Biochemist: The target is an apolipoprotein D and lipocalin family protein: MKWLIPVLFCCLLSSFKLPNATVEKVDLSQYAGTWYSLYSIPSSYDKGSRETTGKYTWNKSGYYDVVTSYKKPGSEEVHAISSKVYQVPGTNNAQMKAQFLWPFKIDYWVIELASDYSYVVVGHPEHKFLFIMSRKKSIDRKLYSDIVARCEARGYDVSKLTCQNHKE

The starting design is a 73-residue minibinder: EELLSAEELAKKLENADQEEMKKIMMEYFKAFMEMLKKAKKSGKSGSPEIRKFYSDFMELMYVLIPGGGVNPQ

Modelled complex:
Amino acid sequence: MKWLIPVLFCCLLSSFKLPNATVEKVDLSQYAGTWYSLYSIPSSYDKGSRETTGKYTWNKSGYYDVVTSYKKPGSEEVHAISSKVYQVPGTNNAQMKAQFLWPFKIDYWVIELASDYSYVVVGHPEHKFLFIMSRKKSIDRKLYSDIVARCEARGYDVSKLTCQNHKE
Amino acid sequence: EELLSAEELAKKLENADQEEMKKIMMEYFKAFMEMLKKAKKSGKSGSPEIRKFYSDFMELMYVLIPGGGVNPQ
């Protein structure tokens, strides 16, 4: 009996996984607008930023124009960069491609999306990054904990998540 | 011509506006492509140095997409 406990414990620890896959669809009109970046897994060269906000505006040519505004650590100066976010045909808009510098396109996968579009989780097919974004400057702690657990189950290294506080 | 390290490149990007960032990144990529061309002629295109350069370039690109930190180092 005692020796079966370690085996059962190991099975329980290894059992919960979710696919690293997108949501079934994204409504482009509802996805547009402002997203606050609340938590992210940064790349190796990211010094971090403060109050990062993306404004997604639909371009009639068939993509989002995105203006990302941010502040650097220790400064109130607002910086901005512009990028484009294209939809991948045949994916119900759940896979997108982000482009800052032509011709490079980076996979941008919508892996979670609230039914009311109040929050979104954006990931990558190779787990290169993770963004937790919201229509509000914060999310409930229980909601965050649940999102993190699912992201870990999808194979993201959630120990690397960093937080951005947004004023007001 | 000697390529900047990814750390040196990130520092240049930190102080640049977005058009300067695009110019710096593209010039750096073009220099990498010349280095890769020479390495292919000598059979060294798969070297750890070449792979690290590409990986570092891509990690810098990930900083600049919507939702990320947007502040290269």
């Amino acid at each position: 009996m005692k020796w079966l406990i370690p085996v059962l414990f190991c099975c329980l620890l290894s059992s919960f996984k979710l696919p690293n896959a997108t949501v079934e669809k994204v409504d482009l009109s509802q996805y547009a607008g402002t997203w606050y970046s609340l938590y992210s897994i940064p790349s190796s060269y990211d010094k971090g930023s403060r109050e990062t906000t993306g404004k997604y505006t639909w371009n009639k040519s068939g993509y989002y124009d995105v203006v990302t505004s941010y502040k650097k650590p220790g400064s109130e100066e607002v910086h901005a960069i512009s990028s484009k976010v294209y939809q991948v045909p045949g994916t119900n808009n759940a896979q997108m491609k982000a482009q800052f510098l032509w011709p490079f396109k980076i996979d941008y996968w919508v892996i979670e999306l609230a039914s009311d579009y109040s929050y979104v989780v954006v990931g990558h097919p190779e787990h290169k990054f993770l963004f937790i974004m919201s229509r509000k400057k914060s999310i409930d702690r229980k909601l965050y904990s649940d999102i993190v657990a699912r992201c870990e189950a999808r194979g993201y290294d959630v120990s690397k998540l960093t937080c951005q506080n947004h004023k007001e | 011509e000697e390529l900047l390290s990814a750390e040196e490149l990130a520092k240049k990007l930190e102080n640049a506006d977005q058009e300067e960032m695009k110019k710096i990144m593209m010039e750096y990529f073009k220099a990498f492509m010349e280095m890769l061309k020479k390495a292919k002629k000598s059979g060294k295109s798969g070297s750890p140095e070449i792979r690290k350069f590409y990986s570092d370039f891509m990690e810098l690109m990930y900083v600049l997409i919507p939702g990320g930190g947007v502040n290269p180092q």

How does it sit?

Structural biologist: Every structure and ranking here comes from prediction, with no affinity measured. Binder helix 2 lies against target F100, L101 and F104. Helix 3 runs past target Y45 and reaches F129 and F131, while the binder's tail hydrogen-bonds along the target's Y45 to S49 loop.

Biochemist: The first trial changes I to M at position 65 and N to T at 71.

Structural biologist: Binder I65, in helix 3, touches target A98, I106, F129 and F131; N71, in the tail, bonds to the backbone of target K47 and G48. The pair ranks worse. M65 trades A98 and I106 for F100, T71 leaves the loop, and the binder shifts. Either loss could be responsible.

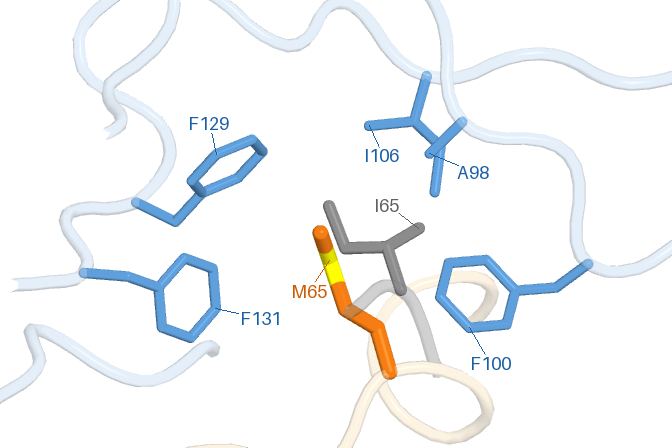
I to M at binder position 65 near target A98, F100, I106, F129 and F131, with the old side chain gray, the new orange and the target blue. Only one of the repeated predictions is pictured each time, with dashes for its possible hydrogen bonds; only those that persist from model to model count as bonds in the text.

Biochemist: What about V to H at position 63, with L to I at 64?

Structural biologist: In helix 3, V63 meets target Y45 and D46, and L64 meets target F100. Predicted binding is sharply reduced. H63 keeps only Y45, and although I64 still reaches F100, binder Q18 and M21 slip off it. Changed side-chain shapes may unseat the helix.

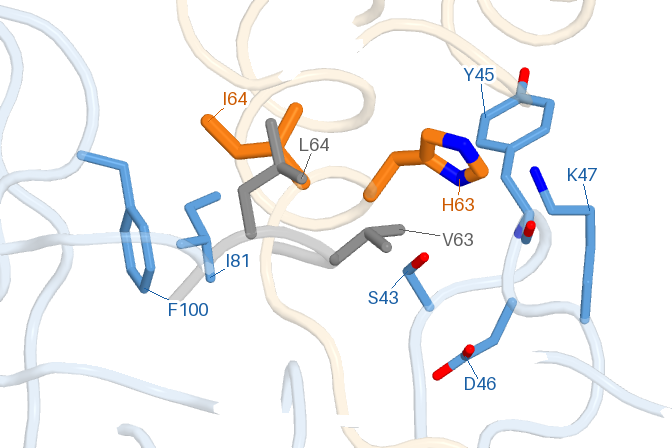
Substitutions V to H at 63 and L to I at 64, near target Y45, D46 and F100.

Biochemist: Next, F to I at position 29 and N to L at 71?

Structural biologist: F29, in helix 2, rests on target F104, and N71 holds the target loop. The predicted effect is negative. I29 retains F104, but L71 merely grazes target Y45. Leucine's side chain cannot hydrogen-bond, which may cost the tail its grip.

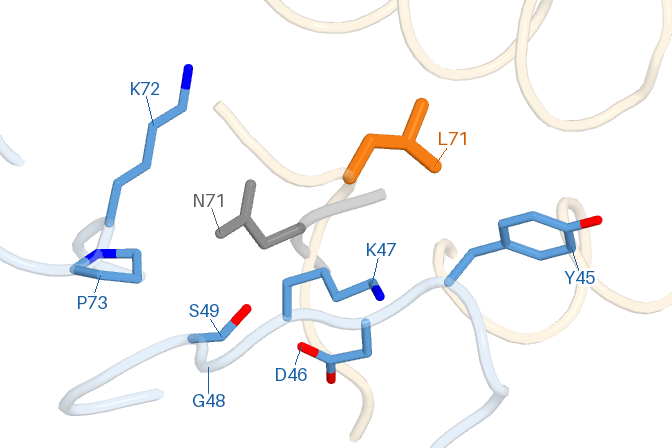
N to L at binder position 71, beside target Y45 to S49.

Biochemist: And E to H at position 14, with L to R at 60?

Structural biologist: E14, in helix 1, forms a salt bridge with target K47 and a backbone hydrogen bond to target K72; L60 lies against target Y45. This ranks far worse. Neither replacement holds a lasting contact, and the binder moves. Removing a charge pair and putting charge into a hydrophobic contact could both hurt.

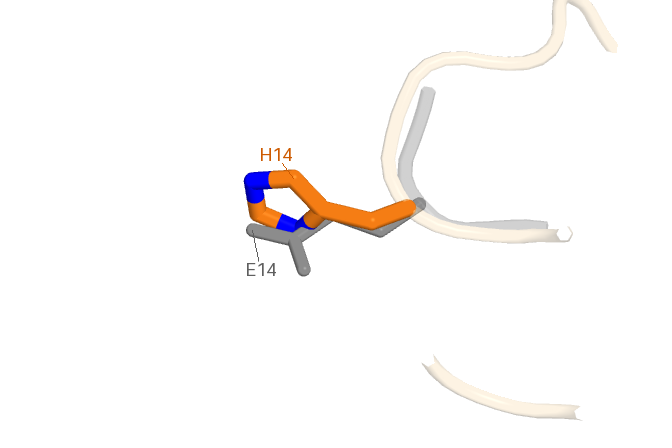
E to H at position 14, with the old binder overlaid on the new pose and no target residue near enough to draw.

Biochemist: Suppose E becomes D at position 59 and L becomes P at 64.

Structural biologist: Binder E59 bonds to target S43 and S44 and touches Y45, while L64 contacts target F100. Predicted binding is reduced. The shorter D59 loses S43. P64 still meets F100, but proline lacks a backbone NH and may distort helix 3.

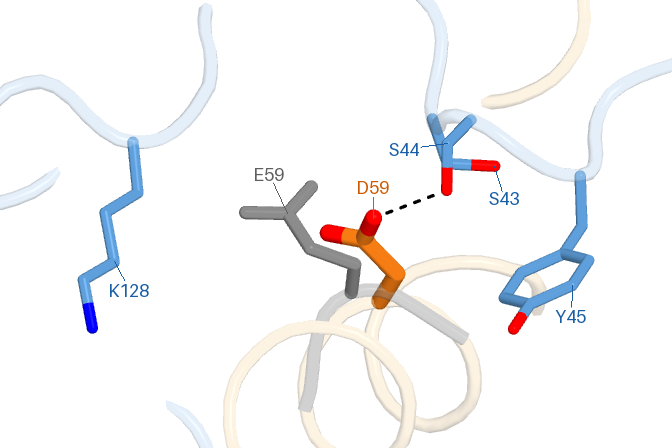
E to D at binder position 59, near target S43, S44 and Y45.

Biochemist: How about L to M at position 60 and V to T at 70?

Structural biologist: L60 leans on target Y45. V70, in the tail, nestles against target Y70 and I81, with a backbone bond to that tyrosine. The variant ranks worse. M60 keeps Y45, but T70 loses both partners as the binder repositions. A hydroxyl may suit that hydrophobic spot poorly.

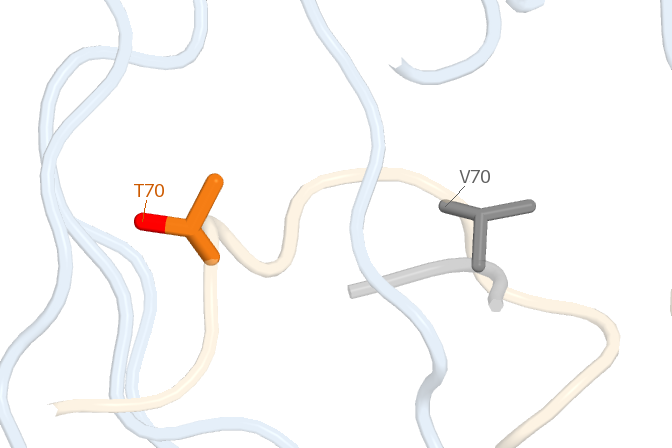
V to T at position 70, with the old binder overlaid on the new pose and no target residue within drawing range.

Biochemist: What of K to Q at position 22, with N to H at 71?

Structural biologist: K22 lies along target F100 and L101, and N71 bonds to target K47 and G48. Predicted binding is essentially unchanged. Q22 keeps both partners and adds a bond to the F100 backbone. H71 rests against target K47, S49, K72 and P73, perhaps compensating for the lost hydrogen bonds.

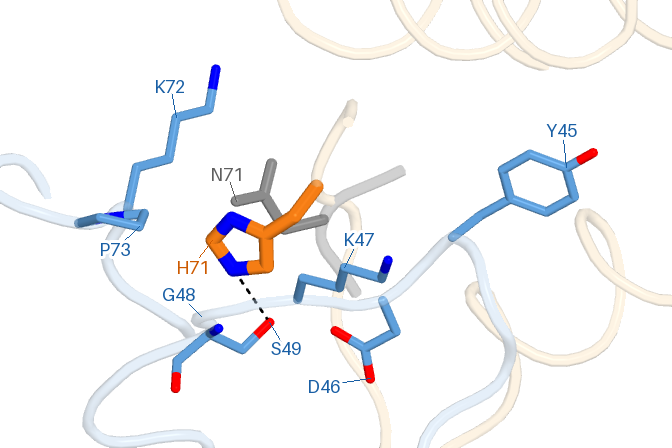
N to H at binder position 71, among target K47, S49, K72 and P73.

Biochemist: Then M to I at position 26 and Q to L at 73?

Structural biologist: M26 touches target L101. Q73, the binder's last residue, pairs backbones with target Y45 and touches K47. The predicted effect is strongly negative. Both side-chain contacts survive, but the backbone pairing goes, as does binder G69's bond to target S49. The tail may loosen, though that hardly explains so large a drop.

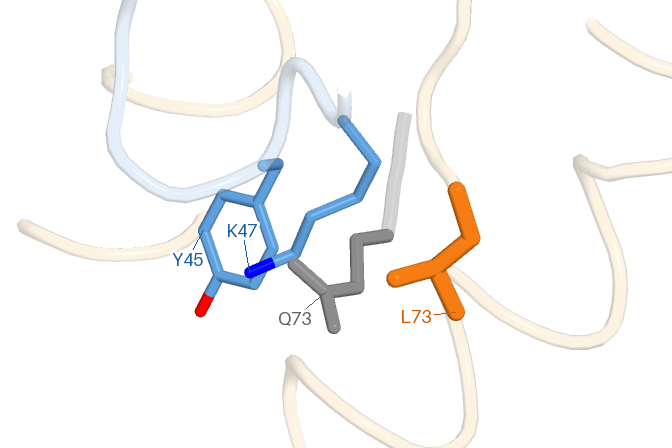
Q to L at binder position 73, beside target Y45 and K47.

Biochemist: Now I to P at position 65 and G to W at 67.

Structural biologist: I65 sits in the hydrophobic patch around target I106 and F131, and G67's backbone bonds to target S37. This one ranks far worse. The binder cannot be placed reliably, so there are no contacts to interpret. Proline could break the helix, or tryptophan might not fit.

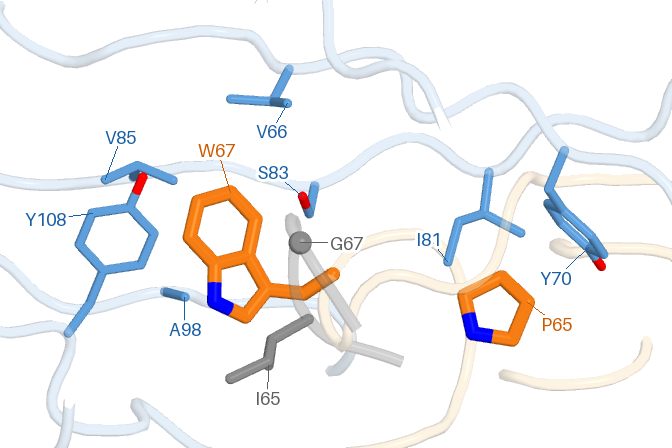
G to W at 67 and I to P at 65, overlaid on the earlier pose near target V66, Y70, A98 and Y108.

Biochemist: What happens with L to F at position 64 and P to L at 66?

Structural biologist: L64 touches target F100, and P66 touches target V66. Predicted binding is improved, and this becomes the incumbent. F64 spans target I81 and F100, while L66 reaches target Y108, F129 and F131. Fuller hydrophobic packing and relief from a helical proline are plausible reasons, though the substitutions cannot be credited separately.

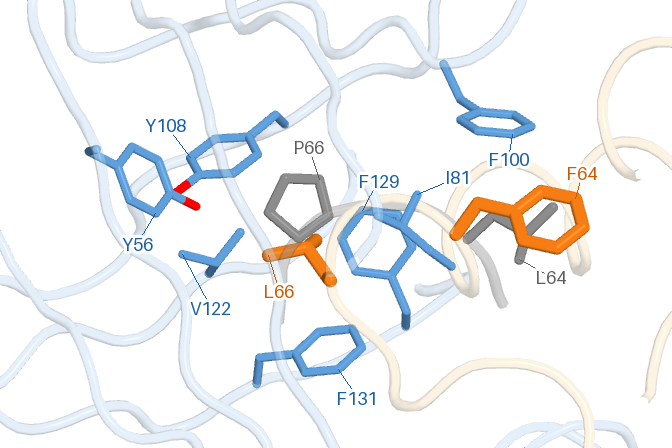
P to L at 66 and L to F at 64, near target I81, F100, Y108, F129 and F131.

Biochemist: On that design, D to N at position 56 and Y to K at 62?

Structural biologist: D56 now only brushes target Y45. Binder Y62 lies against target K128, F129 and F131 and bonds to the K128 backbone. The predicted effect is heavily negative, and no dependable placement emerges. I suspect the lysine, which removes an aromatic ring and brings positive charge near K128.

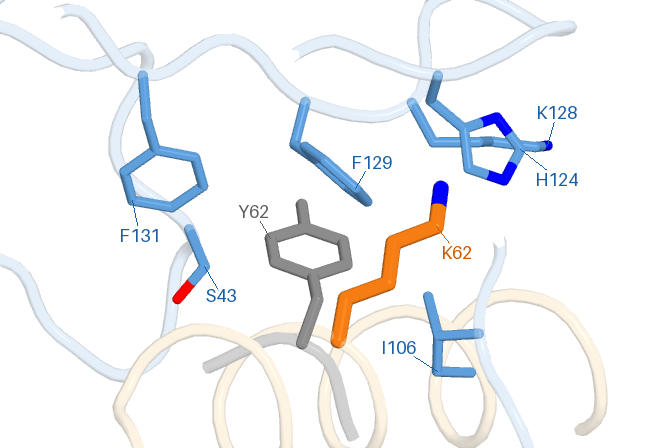
Y to K at binder position 62, overlaid on the earlier pose near target K128, F129 and F131.

Biochemist: And E to Y at position 14, with G to M at 69?

Structural biologist: In the incumbent, E14's backbone bonds to target K72, and G69 skims target Y45, D46 and Y70. The pair ranks worse. Y14 adds packing against K72, but M69 finds little, and binder G68 loses its bonds to target D46 and S49. The tail may need glycine's flexibility here.

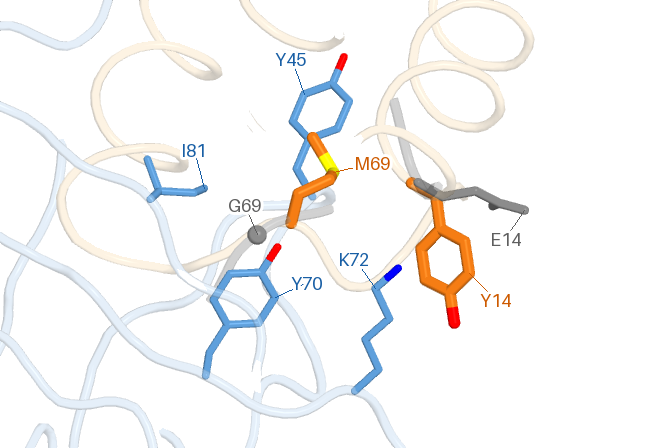
G to M at 69 and E to Y at 14, near target Y45, Y70 and K72.

Biochemist: What about G to R at position 67 and N to H at 71?

Structural biologist: G67 lightly touches target D46, T52, T68 and F131. N71 now bonds to target Y45, D46, K47 and S49 and touches P73. The predicted effect is positive, so both substitutions join the incumbent. R67 forms a salt bridge with target D46, bonds to S40 and T52, and lies against P42 and F131. H71 pairs backbones with target Y45 and K47. Arginine probably contributes most, filling space beside an acidic residue, but it is not tested alone.

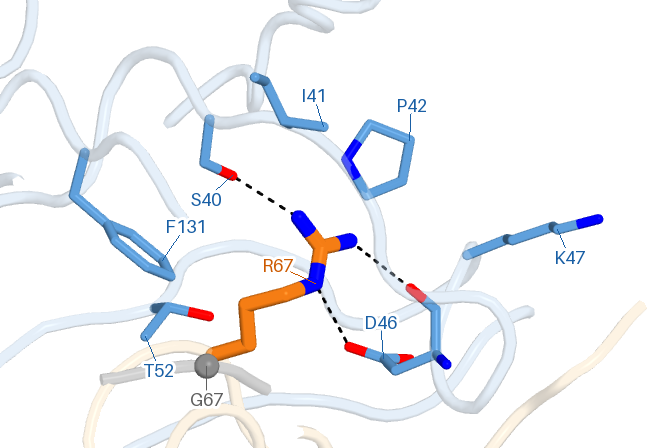
G to R at binder position 67, among target S40, P42, D46, T52 and F131.

Biochemist: From there, E to K at position 7 and Y to M at 62?

Structural biologist: E7, in helix 1, has no stable partner, while Y62 contacts target S43, F129 and F131. Predicted binding is reduced. K7 scarcely reaches target Y45, and M62 trades S43 and F131 for I106 and K128 as the binder shifts. As with lysine, losing the ring may be the cost.

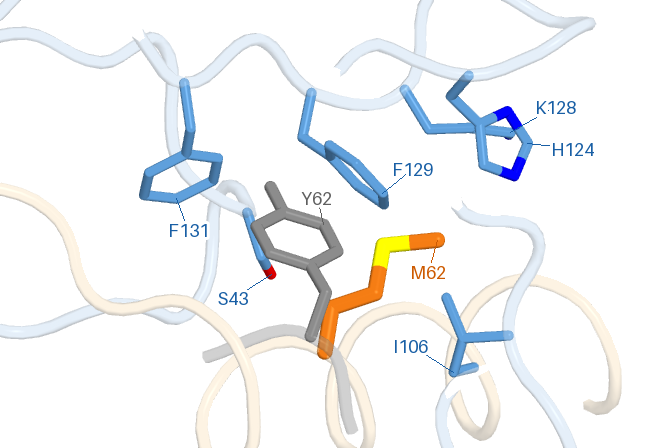
Y to M at binder position 62, near target S43, I106, K128, F129 and F131.

Biochemist: And E to L at position 14, with Q to G at 18?

Structural biologist: E14 now just grazes target K72. Q18, in helix 2, rests on target I81 and bonds to the S82 backbone. The result ranks much worse. L14's backbone bonds to K72, and G18's to target A80, but the glutamine's contacts vanish and binder M21 leaves target F100. Glycine probably removes an anchor and may weaken the helix.

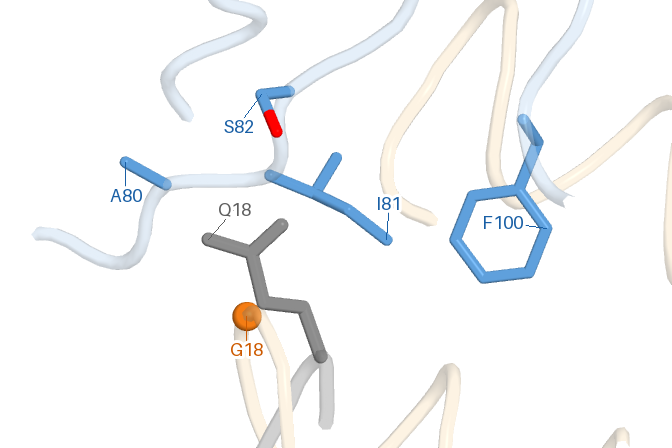
Q to G at binder position 18, near target A80, I81, S82 and F100.

Biochemist: Which design is best overall?

Structural biologist: The one carrying F64, L66, R67 and H71. It ranks far better than the start, with a confidently predicted interface: EELLSAEELAKKLENADQEEMKKIMMEYFKAFMEMLKKAKKSGKSGSPEIRKFYSDFMELMYVFILRGGVHPQ

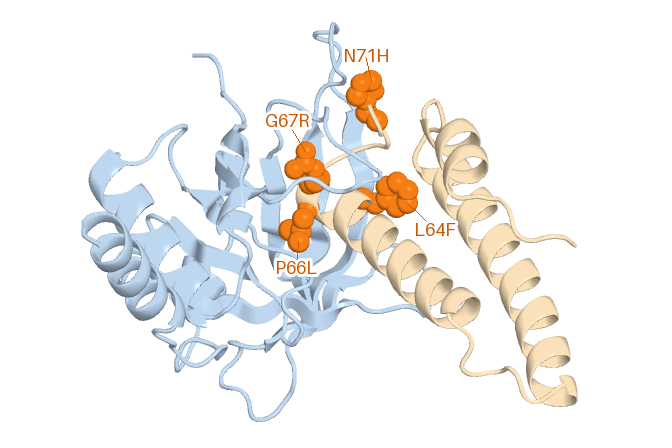
The final complex, with the target pale blue, the binder pale orange and side chains that differ from the start as orange spheres.

Biochemist: So what does this target want from a binder?

Structural biologist: The predictions favor a hydrophobic end to helix 3: aromatic residues at binder positions 62 and 64 and aliphatic ones at 65 and 66, covering target I81, F100, I106, Y108, F129 and F131. Beside them, they favor arginine at 67 facing target D46, with E59 bonding to target S43 and S44 and L60 against Y45. Helix 2 contributes Q18 at target I81 and S82, and nonpolar contacts with F100, L101 and F104. The tail fares best with glycine at 69 and histidine or asparagine at 71.

They disfavor proline at 64 or 65, positive charge at 60 or 62, glycine at 18, and changes that detach the tail. Since every trial pairs substitutions, each single-position preference remains an inference.